# Reading an antibody interface with a Streptomyces zinc-finger protein

The target, a zinc-finger domain-containing protein from Streptomyces (possibly a single domain of it): MPCTRYRTAITAHIEGDPLPQGVTEEELVTHLTACPDCTRWSKRLRALREATDDLLRRRRSGAPAKPV

The starting antibody Fv: VH: EVQLVESGGGLVQPGGSLRLSCAASGFTSSKDFSHWVRQAPGKGLEWVASILVKTDLDYYADSVKGRFTISADTSKNTAYLQMNSLRAEDTAVYYCARLYLFKTTYWGQGTLVTVSS VL: DIQMTQSPSSLSASVGDRVTITCRASQRVFNNNNLAWYQQKPGKAPKLLIYSASNLQSGVPSRFSGSRSGTDFTLTISSLQPEDFATYYCQQSRSFWLWTFGQGTKVEIK

Predicted starting complex, target first:
Amino acid sequence: MPCTRYRTAITAHIEGDPLPQGVTEEELVTHLTACPDCTRWSKRLRALREATDDLLRRRRSGAPAKPV
Amino acid sequence: EVQLVESGGGLVQPGGSLRLSCAASGFTSSKDFSHWVRQAPGKGLEWVASILVKTDLDYYADSVKGRFTISADTSKNTAYLQMNSLRAEDTAVYYCARLYLFKTTYWGQGTLVTVSS
Amino acid sequence: DIQMTQSPSSLSASVGDRVTITCRASQRVFNNNNLAWYQQKPGKAPKLLIYSASNLQSGVPSRFSGSRSGTDFTLTISSLQPEDFATYYCQQSRSFWLWTFGQGTKVEIK
């Protein structure tokens, strides 16, 4: 099971980008229900993105809080 | 046949807590989503939270982040919404919904939550 | 964050009329058609009419249809019936998790 392919798709999903070619939304969901490691990785990536967004927000005076 | 039954609504004071339940019957809970959607009196539909059943991958509307927690118990085929730090603007009918086989969305009857002094 | 702007907010029409309701997404929906249309009658849960922008849900009359042009999504009722008096909502989702509803369109029969 090529977790690397699905982790690329998870990254795209979290960033609000289109999924990479060759990965459907159904395939991504199917993999996540079958792969605890990718599920945990998804949660860690989301948490890291949120922390990064908070840091960037504090460094930009007057900038919008966060888009999504 | 698929049936969803919400429970746990009621009257609560601001700052209080409630836990809503959504018991499902008539399908397996392997690769599906549970959702909570609310509707304030006379207002439109507002998405609240979603969880991919069998995982702890959960997502929340900004209006409830940090206060509400969605969860699921696959052994009971039941989803939950834990609502903390309730505010008057959380007053609504709360519907649960389930996406089945990536196509069909089933809805419960709704349960009323009233947040008032 | 995707916002769905639904128009009109309300309309009145006669039985037999063609009715068109539009939802506009604030940005292009990424390479998917995860838009649904729902009908809701007073005191009832929403009922799915259209999934994936244009697919008619089983058991829904063929007078209902959906279409997409860019960021514009349209629900059409080809010949309005008395039982079609209801409020209609569009709903976009991203990867099945993240739902966004339009504000609704109330359809009243003259």

The site was mostly helical, with a loop running from G16 to P18. Hydrophobic V29 and L32 lay among acidic E25 and E26 and polar T30 and T33, while H13 and the basic pair K43 and R46 offered further contacts. All structures and binding outcomes here came from computational prediction rather than measurement.

Antibody residues carry H: for the heavy chain or L: for the light chain, and are numbered sequentially along each chain. Unprefixed residues, including histidine H13, belong to the target. Each candidate was built on the current lead, the best design up to that point, initially the starting Fv.

## Candidate 1: H:L57R/H:F102W

H:L57, in CDR-H2, packed against L32, T39 and K43, while H:F102, in CDR-H3, rested on E26 and V29. Replacing them with arginine and tryptophan was predicted to hurt binding.

The antibody took a different pose, with H:R57 forming a salt bridge to E25 and H:W102 lying against H13 and R46. The original arrangement may not have accommodated the new charge or the larger ring.

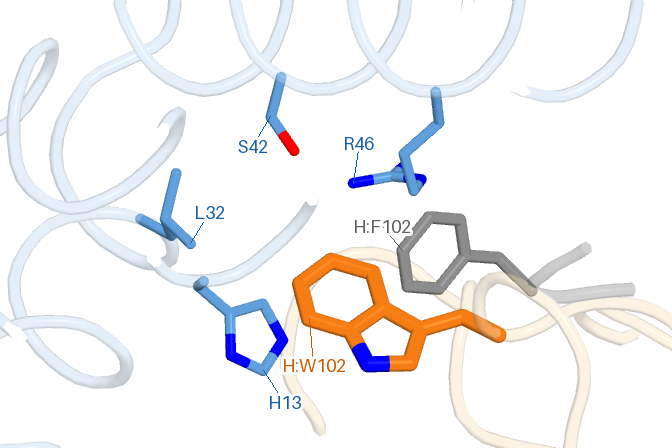
H:F102W near H13, L32, S42 and R46, with the old binder laid onto the new pose, the old side chain gray, the new one orange and target residues blue. Only one of the repeated predictions is pictured each time, with dashes for its possible hydrogen bonds; the discussion ignores those that don't recur across predictions.

## Candidate 2: H:L52F

H:L52, in CDR-H2, touched V29 and T33. With phenylalanine there, predicted affinity sank below that of the current lead.

The ring kept V29 but lost T33, even as H:K54 reached T33 and H:T55 reached L32. Hydrophobicity alone seemed insufficient: branched leucine probably fitted this surface better than a broad, flat ring.

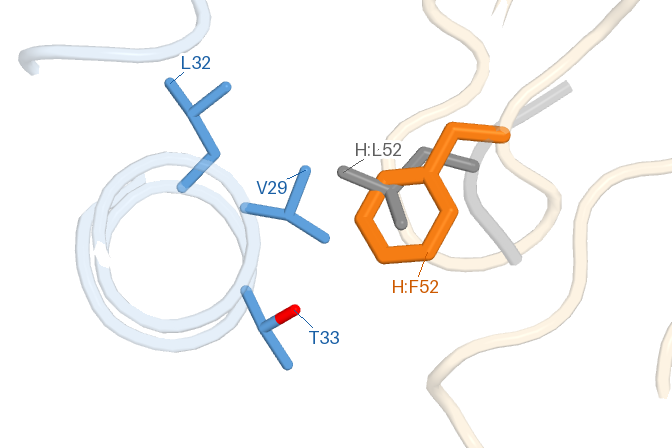
H:L52F with V29, L32 and T33.

## Candidate 3: H:F96 aside, L:F96R

L:F96, in CDR-L3, lay across E25, E26 and V29. The computed outcome for arginine, compared with the current lead, was a loss.

L:R96 made a salt bridge with E25 but left E26 and V29, and hydrogen bonds from H:Y59 to H13 and L:S95 to E25 disappeared. An exposed ion pair competes with water and probably could not repay the lost aromatic packing.

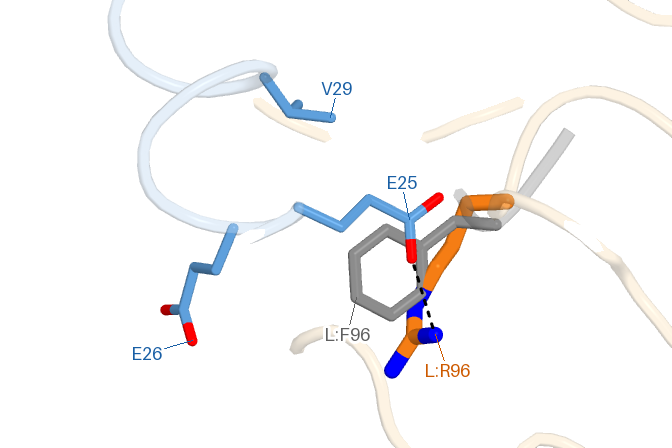
L:F96R with E25, E26 and V29.

## Candidate 4: L:W97K

The neighbouring L:W97 packed against H13 and V29. In the model, the lysine variant performed worse than the current lead.

Lysine retained only H13, and L:F96 also lost V29. The broad indole ring likely both covered the valine and supported its aromatic neighbour, which a thin, charged chain could not do.

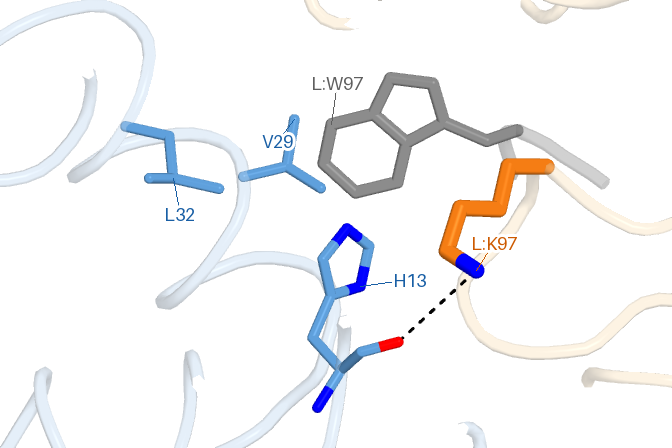
L:W97K with H13, V29 and L32.

## Candidate 5: H:L52F/H:F102N

These mutations replaced the leucine touching V29 and T33 and the phenylalanine touching E26 and V29. Together they were predicted to weaken binding.

H:F52 met V29 and L32, but H:N102 found no lasting partner, and H:L57 lost L32. A short amide probably could not replace the ring, although H:L52F had already been unfavorable alone.

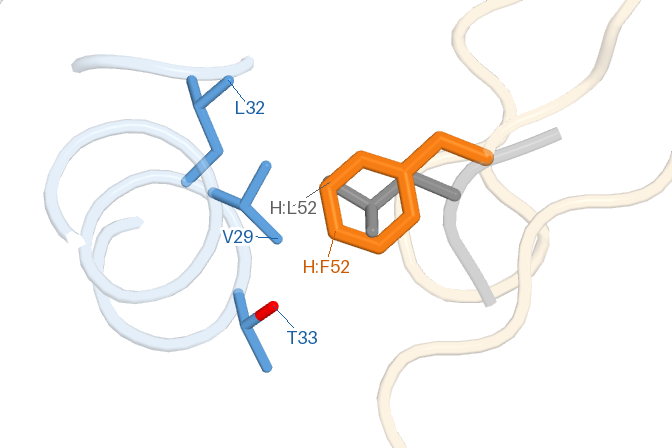
H:L52F with V29, L32 and T33.

## Candidate 6: H:F102Q

Here only the ring resting on E26 and V29 changed, to glutamine. Modelled affinity fell below that of the current lead.

H:Q102 turned to E25, packing against it and forming a hydrogen bond, and left both former partners. This single mutation suggested that nonpolar coverage of V29 and E26 was worth more than a new polar bond.

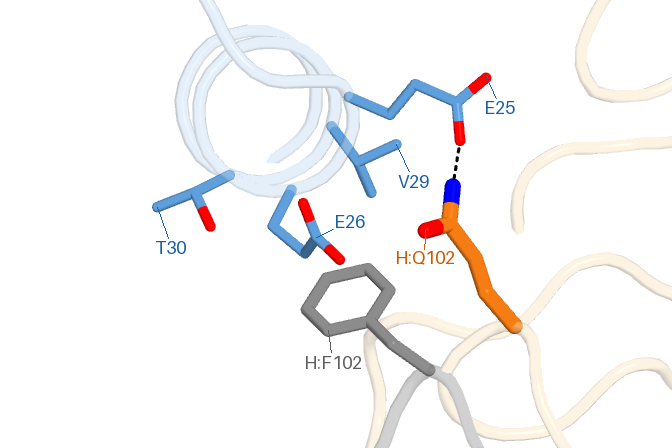
H:F102Q with E25, E26, V29 and T30.

## Candidate 7: H:S30Q/L:N32D

H:S30, in CDR-H1, had no stable target contact, whereas L:N32, in CDR-L1, hydrogen-bonded to E25. Against the current lead, the predicted result was a wash, and the mutations were not kept.

Neither new residue engaged the target. Aspartate would tend to repel E25, but L:N31 took over the hydrogen bond, perhaps compensating. The H:Y59 bond to H13 vanished here too, so its loss need not explain a decline elsewhere.

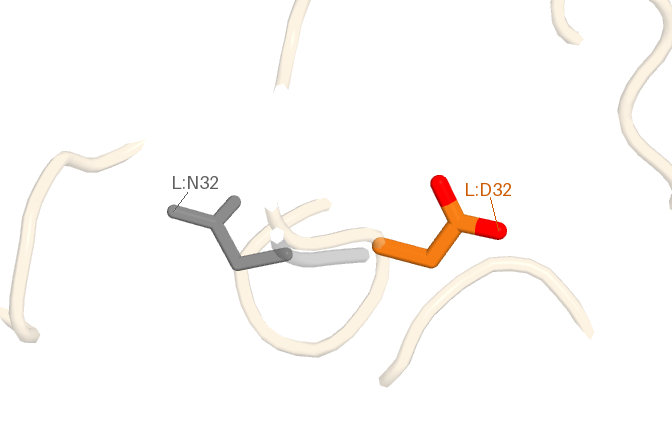
L:N32D with the old binder laid onto the new pose and no target residue near enough to draw.

## Candidate 8: H:D56Y/H:F102R

H:D56, in CDR-H2, packed against K43 and shared a backbone hydrogen bond with it, while H:F102 covered E26 and V29. The double variant was predicted to perform far worse than the current lead.

H:Y56 only grazed K43, and H:R102 left its patch for a salt bridge with E25. Uncovering V29 plausibly contributed, but the two effects could not be separated.

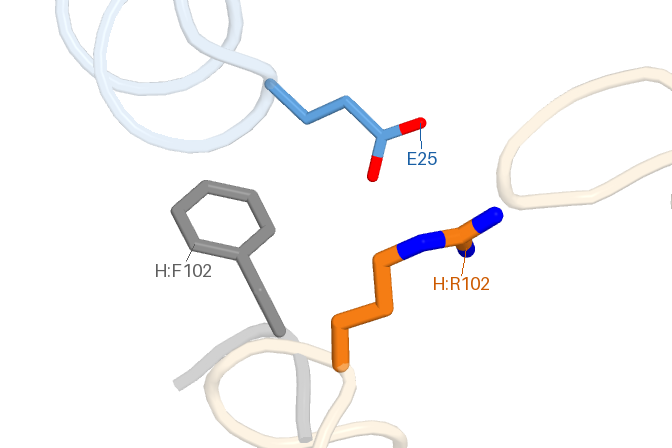
H:F102R near E25, with the old binder laid onto the new pose.

## Candidate 9: H:L57Q/L:S95N

H:L57 contacted L32, T39 and K43, and L:S95, in CDR-L3, made a hydrogen bond to H13 and a backbone one to E25. Introducing the two amides severely hurt predicted binding.

The variant could not be placed reliably on the target, leaving no contacts to interpret. Lost hydrophobic packing at H:57 and crowding at L:95 were both possible causes.

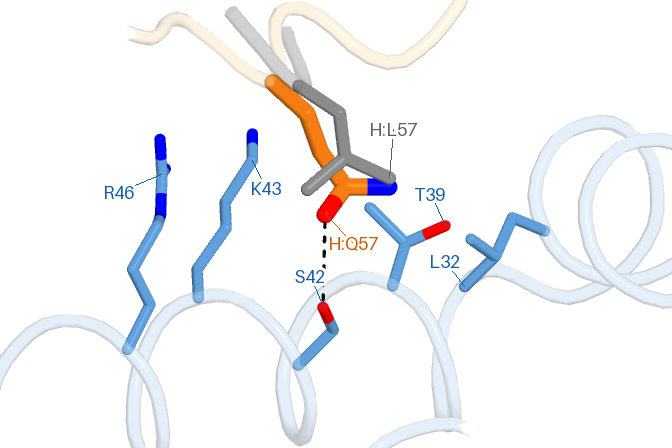
H:L57Q with L32, T39, S42, K43 and R46.

## Candidate 10: H:D56N

Asparagine removed the charge, while preserving the size, of the aspartate that packed against and backbone-bonded to K43. Predicted affinity rose above that of the current lead, and this variant became the new lead.

H:N56 scarcely met K43. Across the interface, L:F96 gained a backbone hydrogen bond to E25, while L:S95 lost its bonds to H13 and E25. These contacts did not readily explain the gain, which was unexpected for removing an acid beside a lysine.

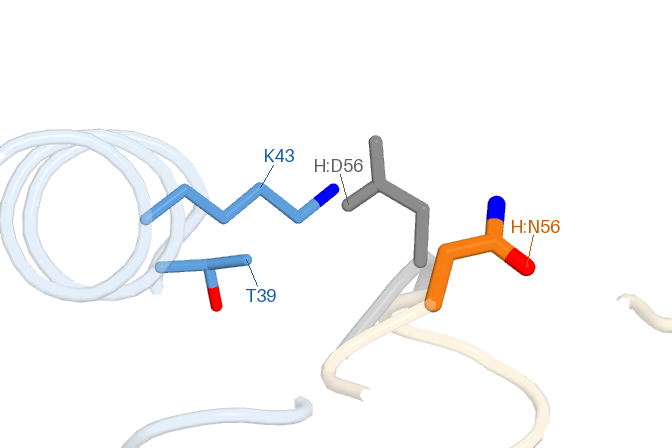
H:D56N with T39 and K43.

## Candidate 11: H:S30T/H:F102K

In the lead carrying H:D56N, H:S30 brushed T33, and H:F102 still lay on E26 and V29. Relative to that lead, the modelled outcome was a loss.

Threonine remained peripheral, and lysine made only glancing contact with E26 despite their opposite charges. L:F96 lost E26 and L:W97 lost V29. Removing the ring was the likelier cause, perhaps by loosening the surrounding aromatic cluster.

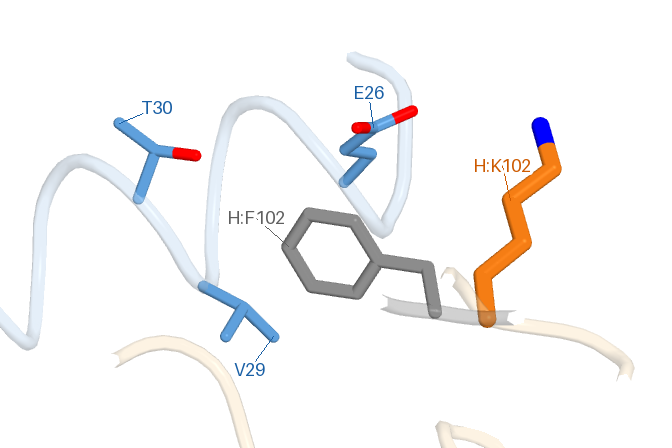
H:F102K with E26, V29 and T30.

## Candidate 12: H:L52R

Arginine replaced the leucine seated on V29 and T33. This variant was computed to perform much worse than the current lead.

No dependable binding pose emerged. Burying a long, charged side chain against an uncharged surface would be costly; together with H:L52F, this suggested a need for both compactness and hydrophobicity.

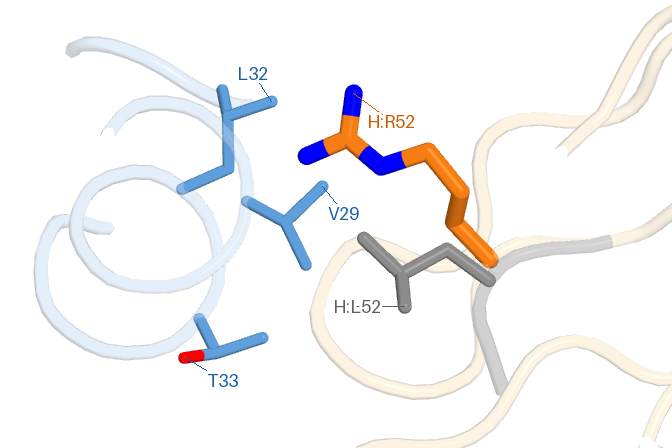
H:L52R near V29, L32 and T33, with the variant laid onto the earlier design's pose.

## Candidate 13: L:F96N

L:F96 now combined its packing on E25, E26 and V29 with a backbone hydrogen bond to E25. Asparagine was predicted to impair binding.

L:N96 made no persistent target contact, although H:F102 picked up E25. Since both a long charged residue and a short neutral one fell short, the position probably depended on the ring's broad nonpolar surface.

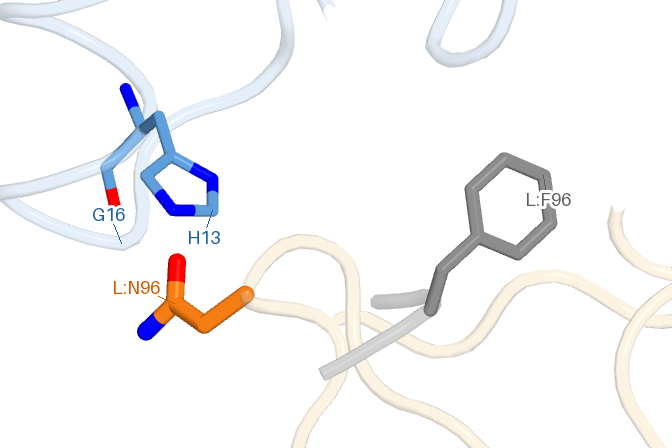
L:F96N near H13 and G16, with the old binder laid onto the new pose.

## Candidate 14: H:S30R/H:D58P

H:S30 lay at the edge of T33, while H:D58, in CDR-H2, held R46 through a salt bridge and a backbone hydrogen bond. Modelled affinity climbed above that of the current lead, and both mutations were carried forward with H:D56N.

H:R30 remained marginal, and H:P58 kept the backbone bond without the salt bridge. H:L57 extended its packing to S42 and R46, and H:K31 gained a hydrogen bond to T30. Proline restricts the backbone and may have steadied this stretch, though neither mutation was tested alone.

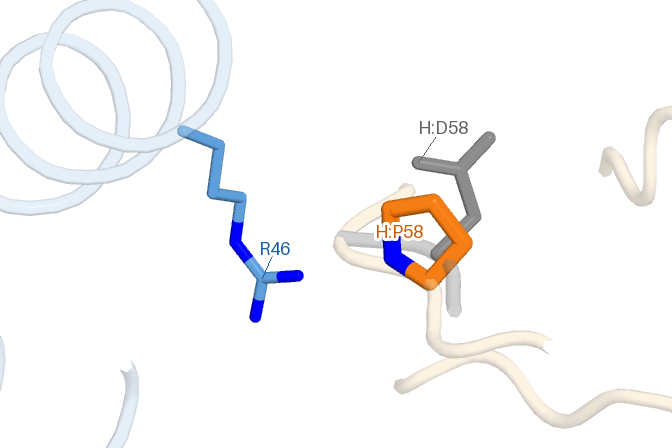
H:D58P with R46.

## Candidate 15: H:P58D/L:F30Y

H:P58, backbone-bonded to R46, reverted to aspartate, while L:F30, packed against D17 and P18 from CDR-L1, gained a hydroxyl. The predicted balance against the current lead was a loss.

The R46 salt bridge returned, but H:L57 let go of S42 and R46, and L:Y30 touched only P18. This fitted the idea that proline helped position the leucine, although the tyrosine could also have been responsible.

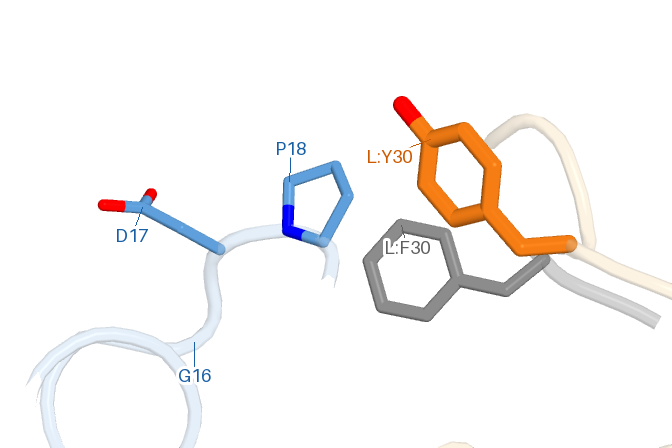
L:F30Y with G16, D17 and P18.

## Candidate 16: H:K54Q

H:K54, in CDR-H2, leaned on T33. The glutamine variant was predicted to perform on par with the current lead, and was not retained.

Glutamine preserved the T33 contact. The packing probably came from the methylene groups both residues possess, making the positive charge dispensable.

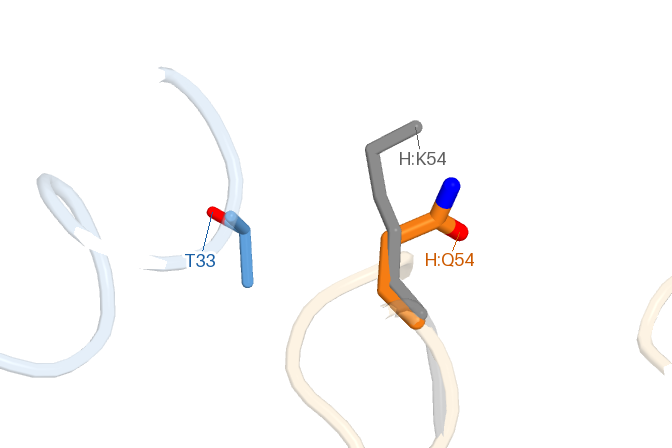
H:K54Q with T33.

## Candidate 17: L:S95L

L:S95 by now simply packed against H13. Enlarging it to leucine was predicted to hurt binding badly.

Leucine reached H13, E25 and L28 and made a backbone hydrogen bond to E25. However, H:K31 lost its bond to T30, and H:T55 lost L32 and T39. The extra bulk may have shifted the heavy chain out of position, outweighing the local gains.

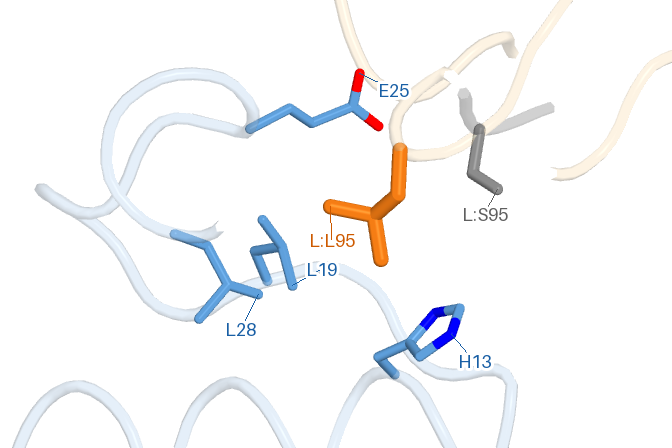
L:S95L with H13, L19, E25 and L28.

## The resulting design

The best design overall was candidate 14, carrying H:S30R/H:D56N/H:D58P. It had a confidently modelled interface and was predicted to bind far better than the starting Fv.

Its sequence: VH: EVQLVESGGGLVQPGGSLRLSCAASGFTSRKDFSHWVRQAPGKGLEWVASILVKTNLPYYADSVKGRFTISADTSKNTAYLQMNSLRAEDTAVYYCARLYLFKTTYWGQGTLVTVSS VL: DIQMTQSPSSLSASVGDRVTITCRASQRVFNNNNLAWYQQKPGKAPKLLIYSASNLQSGVPSRFSGSRSGTDFTLTISSLQPEDFATYYCQQSRSFWLWTFGQGTKVEIK

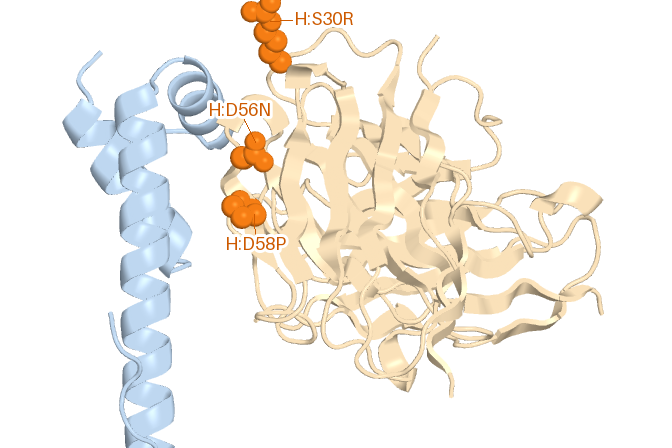
The whole final complex, with the target pale blue, the binder pale orange and side chains that differ from the start as orange spheres.

## What the predictions favored

The predictions favored a hydrophobic cluster around V29: compact leucine at H:52, phenylalanines at H:102 and L:96 extending over E26, and tryptophan at L:97 reaching H13. H:F33 also touched V29 but was never varied. Beside H13, a small serine suited L:95.

Toward K43 and R46, the favored arrangement was neutral asparagine at H:56, leucine at H:57 and proline at H:58, which retained a backbone hydrogen bond to R46. Evidence for the last two came only from paired mutations. H:54 accepted lysine or glutamine, and the L:N32 bond to E25 appeared replaceable.

The predictions argued against trading aromatic packing for polar bonds to E25, placing charge against V29, and adding bulk at H:52 or L:95. On this target, they generally favored well-fitted nonpolar packing over additional salt bridges.